Engineer: The target is a bacterial CsbD-like domain-containing protein: MNWDQAEGKWDQLKGEAQKQWGKLTGDDVEQAKGNREQLAGKLQERYGHSKEEAQREVDDWIARH

The starting antibody Fv, numbered sequentially along each chain, is: VH: QVQLVQSGAEVKKPGSSVKVSCKASGGSLSDSNVSWVRQAPGQGLEWMGWIIPSEGRTNYAQKFQGRVIITADESSNTAYMELNSLKSEDTAVYYCAKREFLELRGGGGSRVAVDAIWGQGTMVTVSS VL: DIVLTQTPLSLPVSLGDQASISCRSSQSIDEGSYDGDLHWYLQKPGQSPKLLIYKVSNRASGVPDRFSGSGSGTDFTLKISRVEAEDLGVYFCSQSFPPEGLTFGAGTKLELK

Folding the sequences together gives this model.
């Protein structure tokens, strides 16, 4: 799916995001709100990824859904 | 394949500083974290800090905060670790390690970041 | 801070033996229902550490299938089904906990009897 779809379906997807990235807290996934930049920002914070690495990870993940 | 080549061994006096280099070839350092890890003779591994070269963002272990400076130069594809106010207990081999994203078996394309590529180490001896 | 405790610190073996090395963390490192970032490295004499196993059970490229990793929570194990001469050295478990960085166990020396 694309990120517009992810935003609209976030209540259904946020559990999958937390399973994918177990260092994310419940607050992290709620604050992301299915937004690409917000979710990538949480990965930068919790995993110490660069911005480019975090964006690649979230894009690859959403492409699989 | 990325390889990390470190600068040569150094002998230093107490109170001085050392700056160790870590040059990558076969790939860019800018892609992920570079960590510095040291090993005193006969001892285990001790993490000192990391840098994200493309961002210049660093994180230092509490023990080394205020004494260690980790930098990177993207144009030369080289990371540096400077340790100040050297003491005899700083005698160690200093390693750089590059983080890589590796696939998880059966993970459907999921990856994990892990320090997979290590330099050859640089012996730093601090003695009077 | 997470402390990793390896046992034994020294493991004498004969070639062909099975070897088992334990790593225990001071806190659970599970990530919800997923494995934590617990890794294993081998440092052969005079060499830098080399990644063997990542995220509990995944073998790094080129690592033979006689190496296996398992565990969860606080208890993790590296097994070697049949020790070969090139397996001798010091084994470290490691845990990554960004942004706090890395921790390592004290190491287990696998050596001939």
């Amino acid at each position: 799916m694309n990120w517009d779809q992810a935003e609209g379906k976030w209540d259904q997807l946020k559990g999958e995001a937390q399973k994918q990235w177990g260092k994310l807290t419940g607050d992290d996934v709620e604050q992301a709100k299915g937004n690409r930049e917000q979710l990538a920002g949480k990965l930068q914070e919790r995993y110490g990824h660069s911005k480019e690495e975090a964006q690649r990870e979230v894009d690859d993940w959403i492409a699989r859904h | 394949q990325v390889q990390l080549v470190q600068s040569g061994a150094e002998v230093k006096k107490p109170g001085s500083s050392v700056k160790v280099s870590c040059k990558a070839s076969g790939g860019s350092l800018s892609d992920s974290n570079v960590s510095w890890v040291r090993q005193a003779p006969g001892q285990g591994l001790e993490w000192m800090g990391w840098i994200i070269p493309s961002e210049g963002r660093t994180n230092y272990a509490q023990k080394f905060q205020g004494r260690v400076i980790i930098t990177a130069d993207e144009s030369s594809n080289t990371a540096y670790m400077e340790l100040n106010s050297l003491k005899s207990e700083d005698t160690a081999v200093y390693y750089c390690a590059k983080r890589e994203f590796l696939e998880l078996r059966g993970g459907g394309g999921s990856r994990v970041a892990v320090d997979a590529i290590w330099g050859q180490g640089t012996m730093v001896t601090v003695s009077s | 801070d997470i402390v990793l405790t390896q046992t034994p610190l020294s493991l004498p073996v004969s070639l062909g033996d099975q070897a088992s090395i334990s790593c225990r963390s001071s806190q659970s490192i599970d990530e919800g229902s997923y494995d934590g970032d617990l890794h294993w490295y081998l440092q052969k004499p005079g060499q830098s550490p080399k990644l063997l196993i990542y995220k509990v059970s995944n073998r790094a490229s080129g690592v033979p299938d006689r190496f296996s990793g398992s565990g969860s929570g606080t208890d993790f194990t590296l097994k070697i089904s049949r020790v070969e001469a090139e397996d001798l050295g010091v084994y470290f478990c490691s845990q990554s906990f960004p942004p706090e960085g890395l921790t390592f166990g004290a190491g287990t020396k696998l050596e001939l009897k």

Where does it sit?

Analyst: On a largely helical surface that includes the target's Gly48–Ser50 loop. The heavy-chain CDRs meet that loop and the acidic helix after it, while light-chain CDR-L1 covers target Lys19, Gln20 and Lys23. All structures and binding effects here are computed, and none has been tested experimentally.

Engineer: Heavy-chain Ile52 rests on target Ser50, light-chain Asp37 pairs with target Lys23, and light-chain Pro98 lies against target Tyr47. Would heavy-chain Ile52Ala + light-chain Asp37Ser + Pro98Val make the binder better?

Analyst: Probably not; it looks far worse, with no reliable predicted pose. Losing hydrophobic bulk and a salt bridge together may be too much.

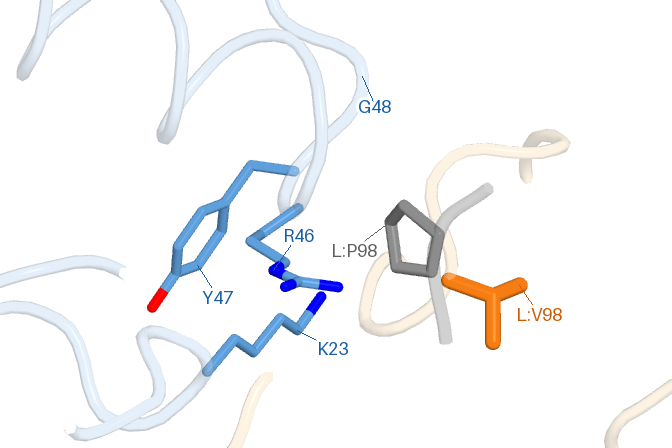
Light-chain Pro98Val near target Lys23 and Arg46–Gly48, with old side chains gray, new ones orange and target residues blue. The close-ups each come from a single predicted structure, whose polar contacts are dashed; the text counts only contacts that most of the models share.

Engineer: Heavy-chain Asn33 hydrogen-bonds to the target's Gly48 backbone, and light-chain Tyr34 covers target Lys19 and Gln20. Does heavy-chain Asn33Arg + Ile52Phe + light-chain Tyr34Arg improve binding?

Analyst: No, a predicted regression. Phe52 spreads over target His49, Ser50 and Glu53, and Arg34 bonds to the Lys19 backbone. But Arg33 gives up the Gly48 bond, which may outweigh those gains.

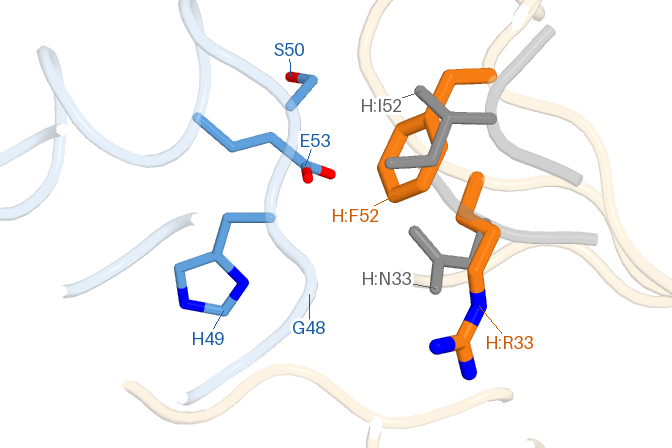
Heavy-chain Ile52Phe + Asn33Arg beside target Gly48–Ser50 and Glu53.

Engineer: Heavy-chain Ser110 hydrogen-bonds to target Gln20, while light-chain Ser96 and Pro99 graze target Lys23 and Glu45, respectively. What is the expected affinity change for heavy-chain Ser110Arg + light-chain Ser96Asp + Pro99Ala?

Analyst: An increase, so this becomes the parent sequence. Arg110 lies against target Arg64, Asp96 still only grazes Lys23, and Ala99 makes no lasting contact. New contacts elsewhere, including heavy-chain Trp50 on target Gly48, suggest better overall seating.

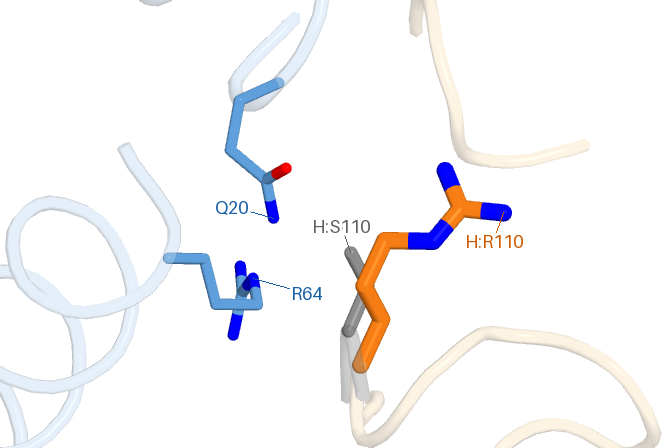
Heavy-chain Ser110Arg with target Gln20 and Arg64.

Engineer: Heavy-chain Asp31 bonds through its backbone to target Ser50 but sits near the like-charged Glu52. Heavy-chain Phe101 covers target His49, Glu53 and Glu57. Would heavy-chain Asp31Asn + Asn33Thr + Phe101Asn help?

Analyst: Probably not; it looks far worse, and no dependable pose emerges. Removing the aromatic ring and disturbing the Gly48 bond are both plausible causes.

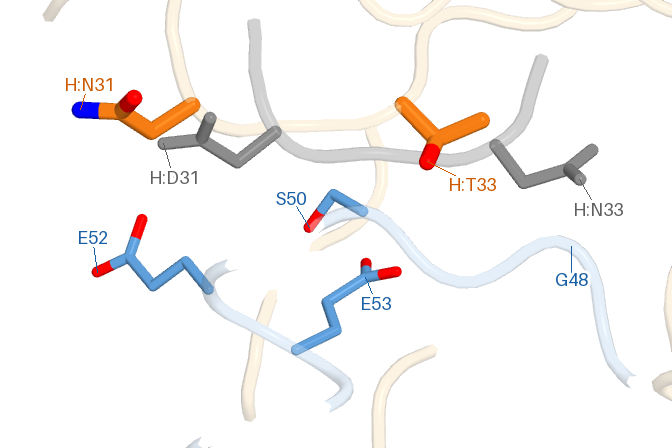
Heavy-chain Asp31Asn + Asn33Thr near target Gly48, Ser50, Glu52 and Glu53.

Engineer: Heavy-chain Arg57 bonds to the backbones of target Gln44 and His49. Is heavy-chain Asp31His + Arg57His + Phe101Thr an improvement?

Analyst: No, a large predicted regression, with placement uncertain. Histidine probably cannot match arginine's reach, and the ring at 101 is gone again.

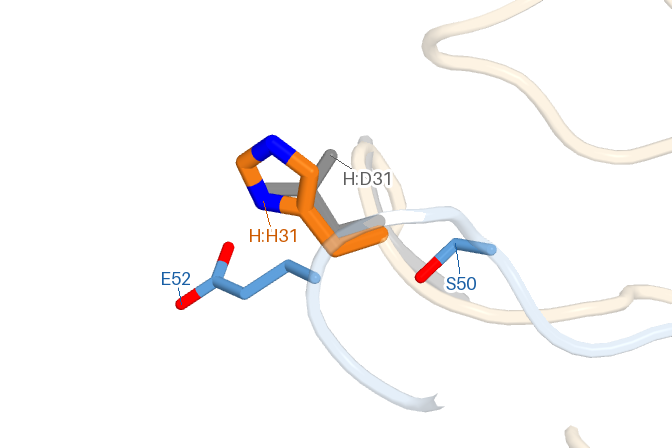
Heavy-chain Asp31His beside target Ser50 and Glu52.

Engineer: Heavy-chain Ser32 brushes target Glu53, heavy-chain Arg99 bonds to the target's Tyr47 backbone, and light-chain Ser33 shares a backbone bond with target Lys19. What affinity change is expected for heavy-chain Ser32Asp + Arg99Asn + light-chain Ser33Glu?

Analyst: A large decrease, without a trustworthy pose. Adding an acid near Glu53 while removing an arginine probably suits this acidic patch poorly.

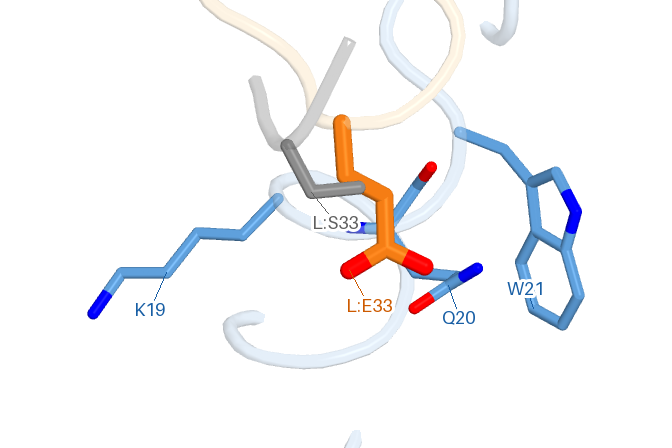
Light-chain Ser33Glu laid onto the parent sequence's pose, with target Lys19, Gln20 and Trp21.

Engineer: Heavy-chain Asp31 still faces target Glu52, heavy-chain Arg110 rests on target Arg64, and light-chain Tyr34 on target Gln20. Would heavy-chain Asp31Asn + Arg110Phe + light-chain Tyr34Pro make it better?

Analyst: Probably, yes, and all three carry forward. Asn31 hydrogen-bonds to Glu52, and Phe110 settles on Gln20 as Pro34 lets go. Relieving two like-charge pairings may explain the gain. Asp31Asn also appeared in a much poorer mutant, so the accompanying edits matter.

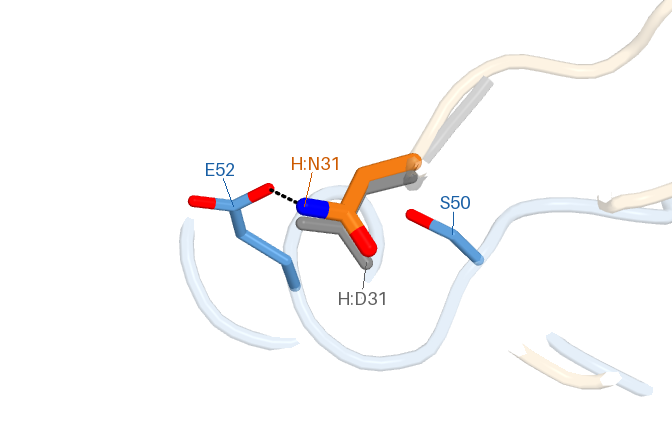
Heavy-chain Asp31Asn with target Ser50 and Glu52.

Engineer: Light-chain Gly32 skims target Gln18 and Lys19. Light-chain Asp96 now holds target Lys23 by a salt bridge and a backbone bond, with Pro98 alongside. Does light-chain Gly32Trp + Asp96Glu + Pro98Glu improve binding?

Analyst: No, a predicted regression. Glu96 keeps the salt bridge but loses the backbone bond, while Trp32 and Glu98 hardly engage. The looser fit around Lys23 may be responsible.

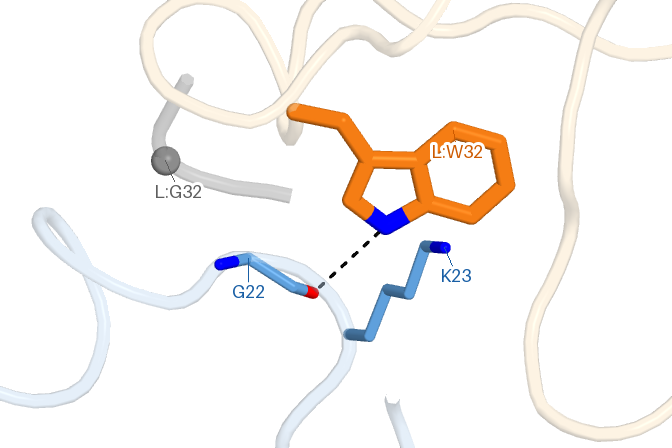
Light-chain Gly32Trp near target Gly22 and Lys23, with the old binder laid onto the new pose.

Engineer: Heavy-chain Asn31 bonds to target Ser50 and Glu52, and light-chain Glu31 skirts target Gly22–Leu24. What is the expected affinity change for heavy-chain Asn31Asp + light-chain Glu31Pro + Asp96Ser?

Analyst: A large decrease. Asp31 leaves Ser50 and Glu52, Pro31 has no steady partner, and Ser96 keeps only the backbone bond to Lys23. Poorer charge matching on both chains is a likely reason.

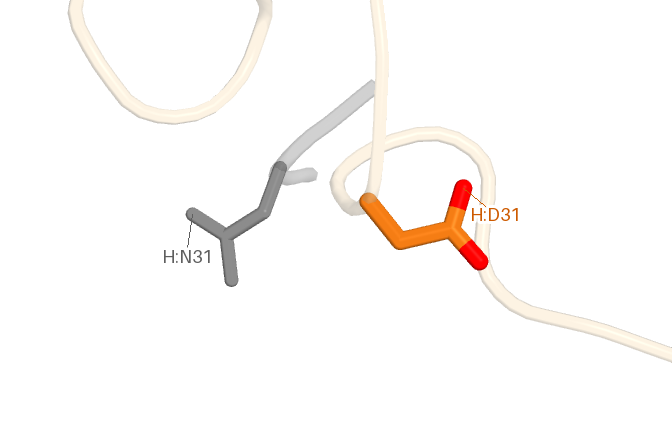
Heavy-chain Asn31Asp, with the old binder laid onto the new pose and no target residue near enough to draw.

Engineer: Heavy-chain Gly108 just reaches target Arg64, while heavy-chain Asn33 and Phe101 keep their original contacts. Would heavy-chain Asn33Ser + Phe101Gln + Gly108Gln be better?

Analyst: Probably not; it looks far worse and cannot be placed reliably. Every mutant with a polar replacement for Phe101 has fared this way, though always alongside other edits.

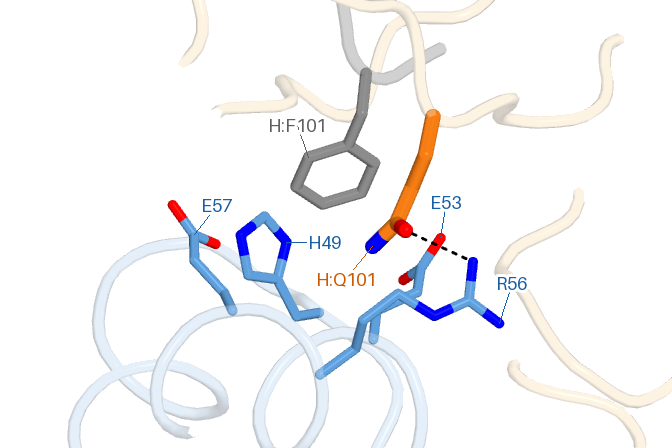
Heavy-chain Phe101Gln among target His49, Glu53, Arg56 and Glu57.

Engineer: Heavy-chain Ala113 scarcely meets target His49, which Phe101 covers, and light-chain Pro98 leans on target Lys23. Does heavy-chain Phe101Trp + Ala113Leu + light-chain Pro98Gly improve binding?

Analyst: Yes, a predicted improvement and the new parent sequence. Trp101 lies on target Glu53 and Arg56, Leu113 on His49 and Glu53, and Gly98 makes only glancing contacts. Heavy-chain Phe110 gains target Glu57 and Asp60 as heavy-chain Arg111 loses its salt bridges to them. Broader nonpolar packing apparently compensates.

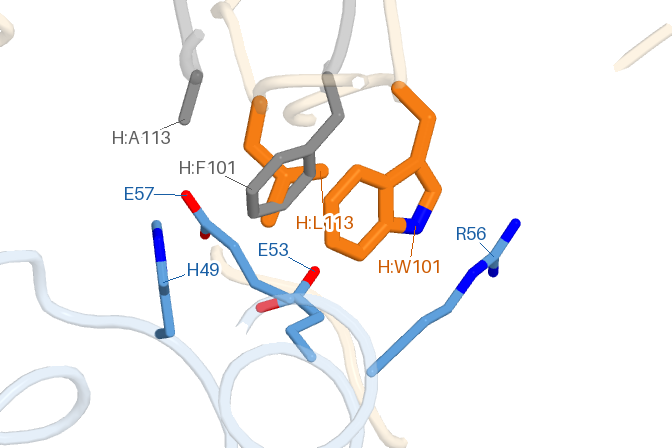
Heavy-chain Phe101Trp + Ala113Leu with target His49, Glu53, Arg56 and Glu57.

Engineer: Heavy-chain Ser32 brushes target Glu53 where Leu113 packs, and light-chain Pro34 now touches target Gln20. What affinity change is expected for heavy-chain Ser32Arg + Leu113Lys + light-chain Pro34Ser?

Analyst: A decrease. Arg32 and Lys113 both form salt bridges with Glu53, but Arg32 approaches target Arg56, and Ser34 leaves Gln20. Bonds to the target's Gln44 and Tyr47 backbones also disappear. The new charge pairs seemingly cannot repay those losses.

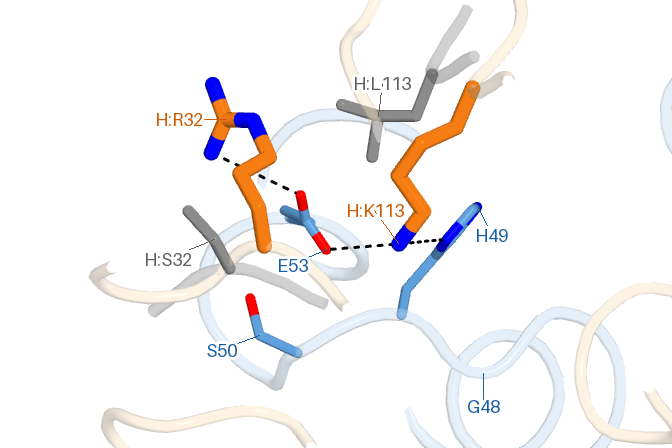
Heavy-chain Leu113Lys + Ser32Arg near target Gly48–Ser50 and Glu53.

Engineer: Heavy-chain Gly108 now bonds through its backbone to target Arg64, and heavy-chain Asn31 and Arg57 keep their hydrogen bonds. Would heavy-chain Asn31Lys + Arg57Tyr + Gly108Lys help?

Analyst: Probably not; it looks worse. Lys31 pairs with target Glu52, but Tyr57 disengages, Lys108 loses the Arg64 bond, and heavy-chain Phe110 slips off target Glu57 and Asp60. Again, a salt bridge seems insufficient compensation.

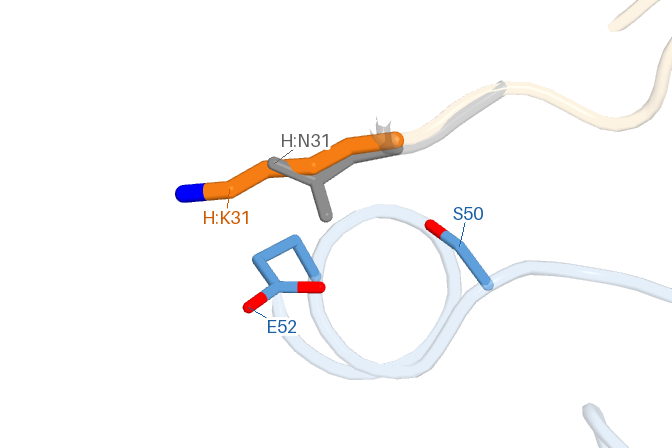
Heavy-chain Asn31Lys beside target Ser50 and Glu52.

Engineer: Heavy-chain Phe110 nestles among target Gln20, Glu57, Asp60, Trp61 and Arg64. Heavy-chain Ile52 still rests on target Ser50, and light-chain Gly98 skims target Lys23 and Arg46–Gly48. Is heavy-chain Ile52Leu + Phe110Tyr + light-chain Gly98Leu an improvement?

Analyst: No, a large predicted regression, with no credible pose. Crowding from the added hydroxyl or either leucine is possible, but there are no contacts to settle it.

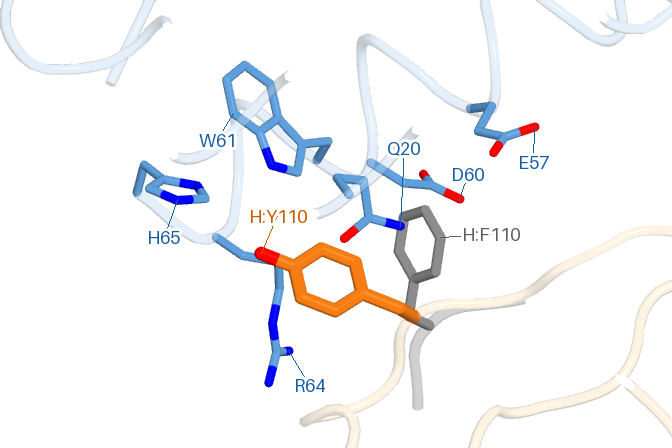
Heavy-chain Phe110Tyr with target Gln20, Glu57, Asp60, Trp61, Arg64 and His65.

Engineer: Light-chain Ala99 now packs against target Arg46 and Tyr47 and bonds to them backbone to backbone. What is the expected affinity change for light-chain Pro34His + Gly98Asp + Ala99Tyr?

Analyst: A large decrease. His34 bonds to the target's Gln20 backbone and Tyr99 to that of Glu45, but Asp98 finds no partner and the Arg46 and Tyr47 bonds vanish. Heavy-chain Phe110 also loses Glu57 and Asp60, suggesting that the added bulk shifts the binder.

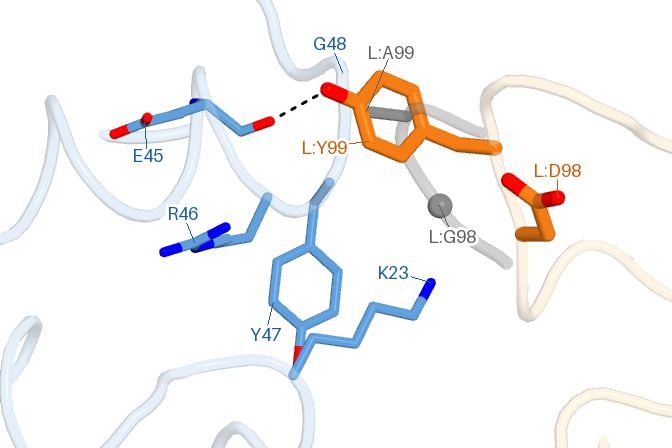
Light-chain Ala99Tyr + Gly98Asp near target Lys23 and Glu45–Gly48.

Engineer: Which design is best overall?

Analyst: The parent sequence carrying heavy-chain Asp31Asn + Phe101Trp + Ser110Phe + Ala113Leu and light-chain Tyr34Pro + Ser96Asp + Pro98Gly + Pro99Ala. It is predicted to bind far better than the start, with a confidently modeled interface: VH: QVQLVQSGAEVKKPGSSVKVSCKASGGSLSNSNVSWVRQAPGQGLEWMGWIIPSEGRTNYAQKFQGRVIITADESSNTAYMELNSLKSEDTAVYYCAKREWLELRGGGGFRVLVDAIWGQGTMVTVSS VL: DIVLTQTPLSLPVSLGDQASISCRSSQSIDEGSPDGDLHWYLQKPGQSPKLLIYKVSNRASGVPDRFSGSGSGTDFTLKISRVEAEDLGVYFCSQDFGAEGLTFGAGTKLELK

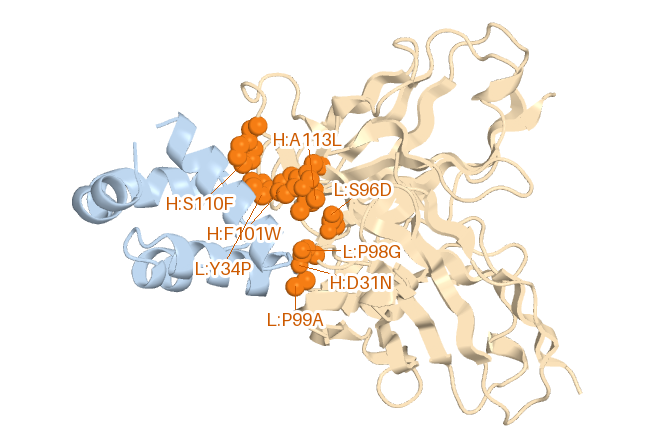
The final complex, with the target pale blue, the binder pale orange and changed side chains as orange spheres.

Engineer: What does this target want from a binder?

Analyst: The predictions favor hydrogen bonds to its backbone in and around the Gly48 loop, from heavy-chain Asn33, Arg57 and Arg99, with heavy-chain Trp50 and Ile52 packed alongside. On the acidic helix they favor large nonpolar side chains, heavy-chain Trp101, Phe110 and Leu113, with neutral Asn31 facing target Glu52 and Gly108 beside target Arg64. The light-chain side suits acidic Asp37 and Asp96 near target Lys23, and small residues at 98 and 99.

They disfavor small or polar replacements at heavy-chain 101, extra bulk at light-chain 98 and 99, and salt bridges gained at the expense of packing or backbone bonds. Because edits always come in groups, each single-position preference remains an inference.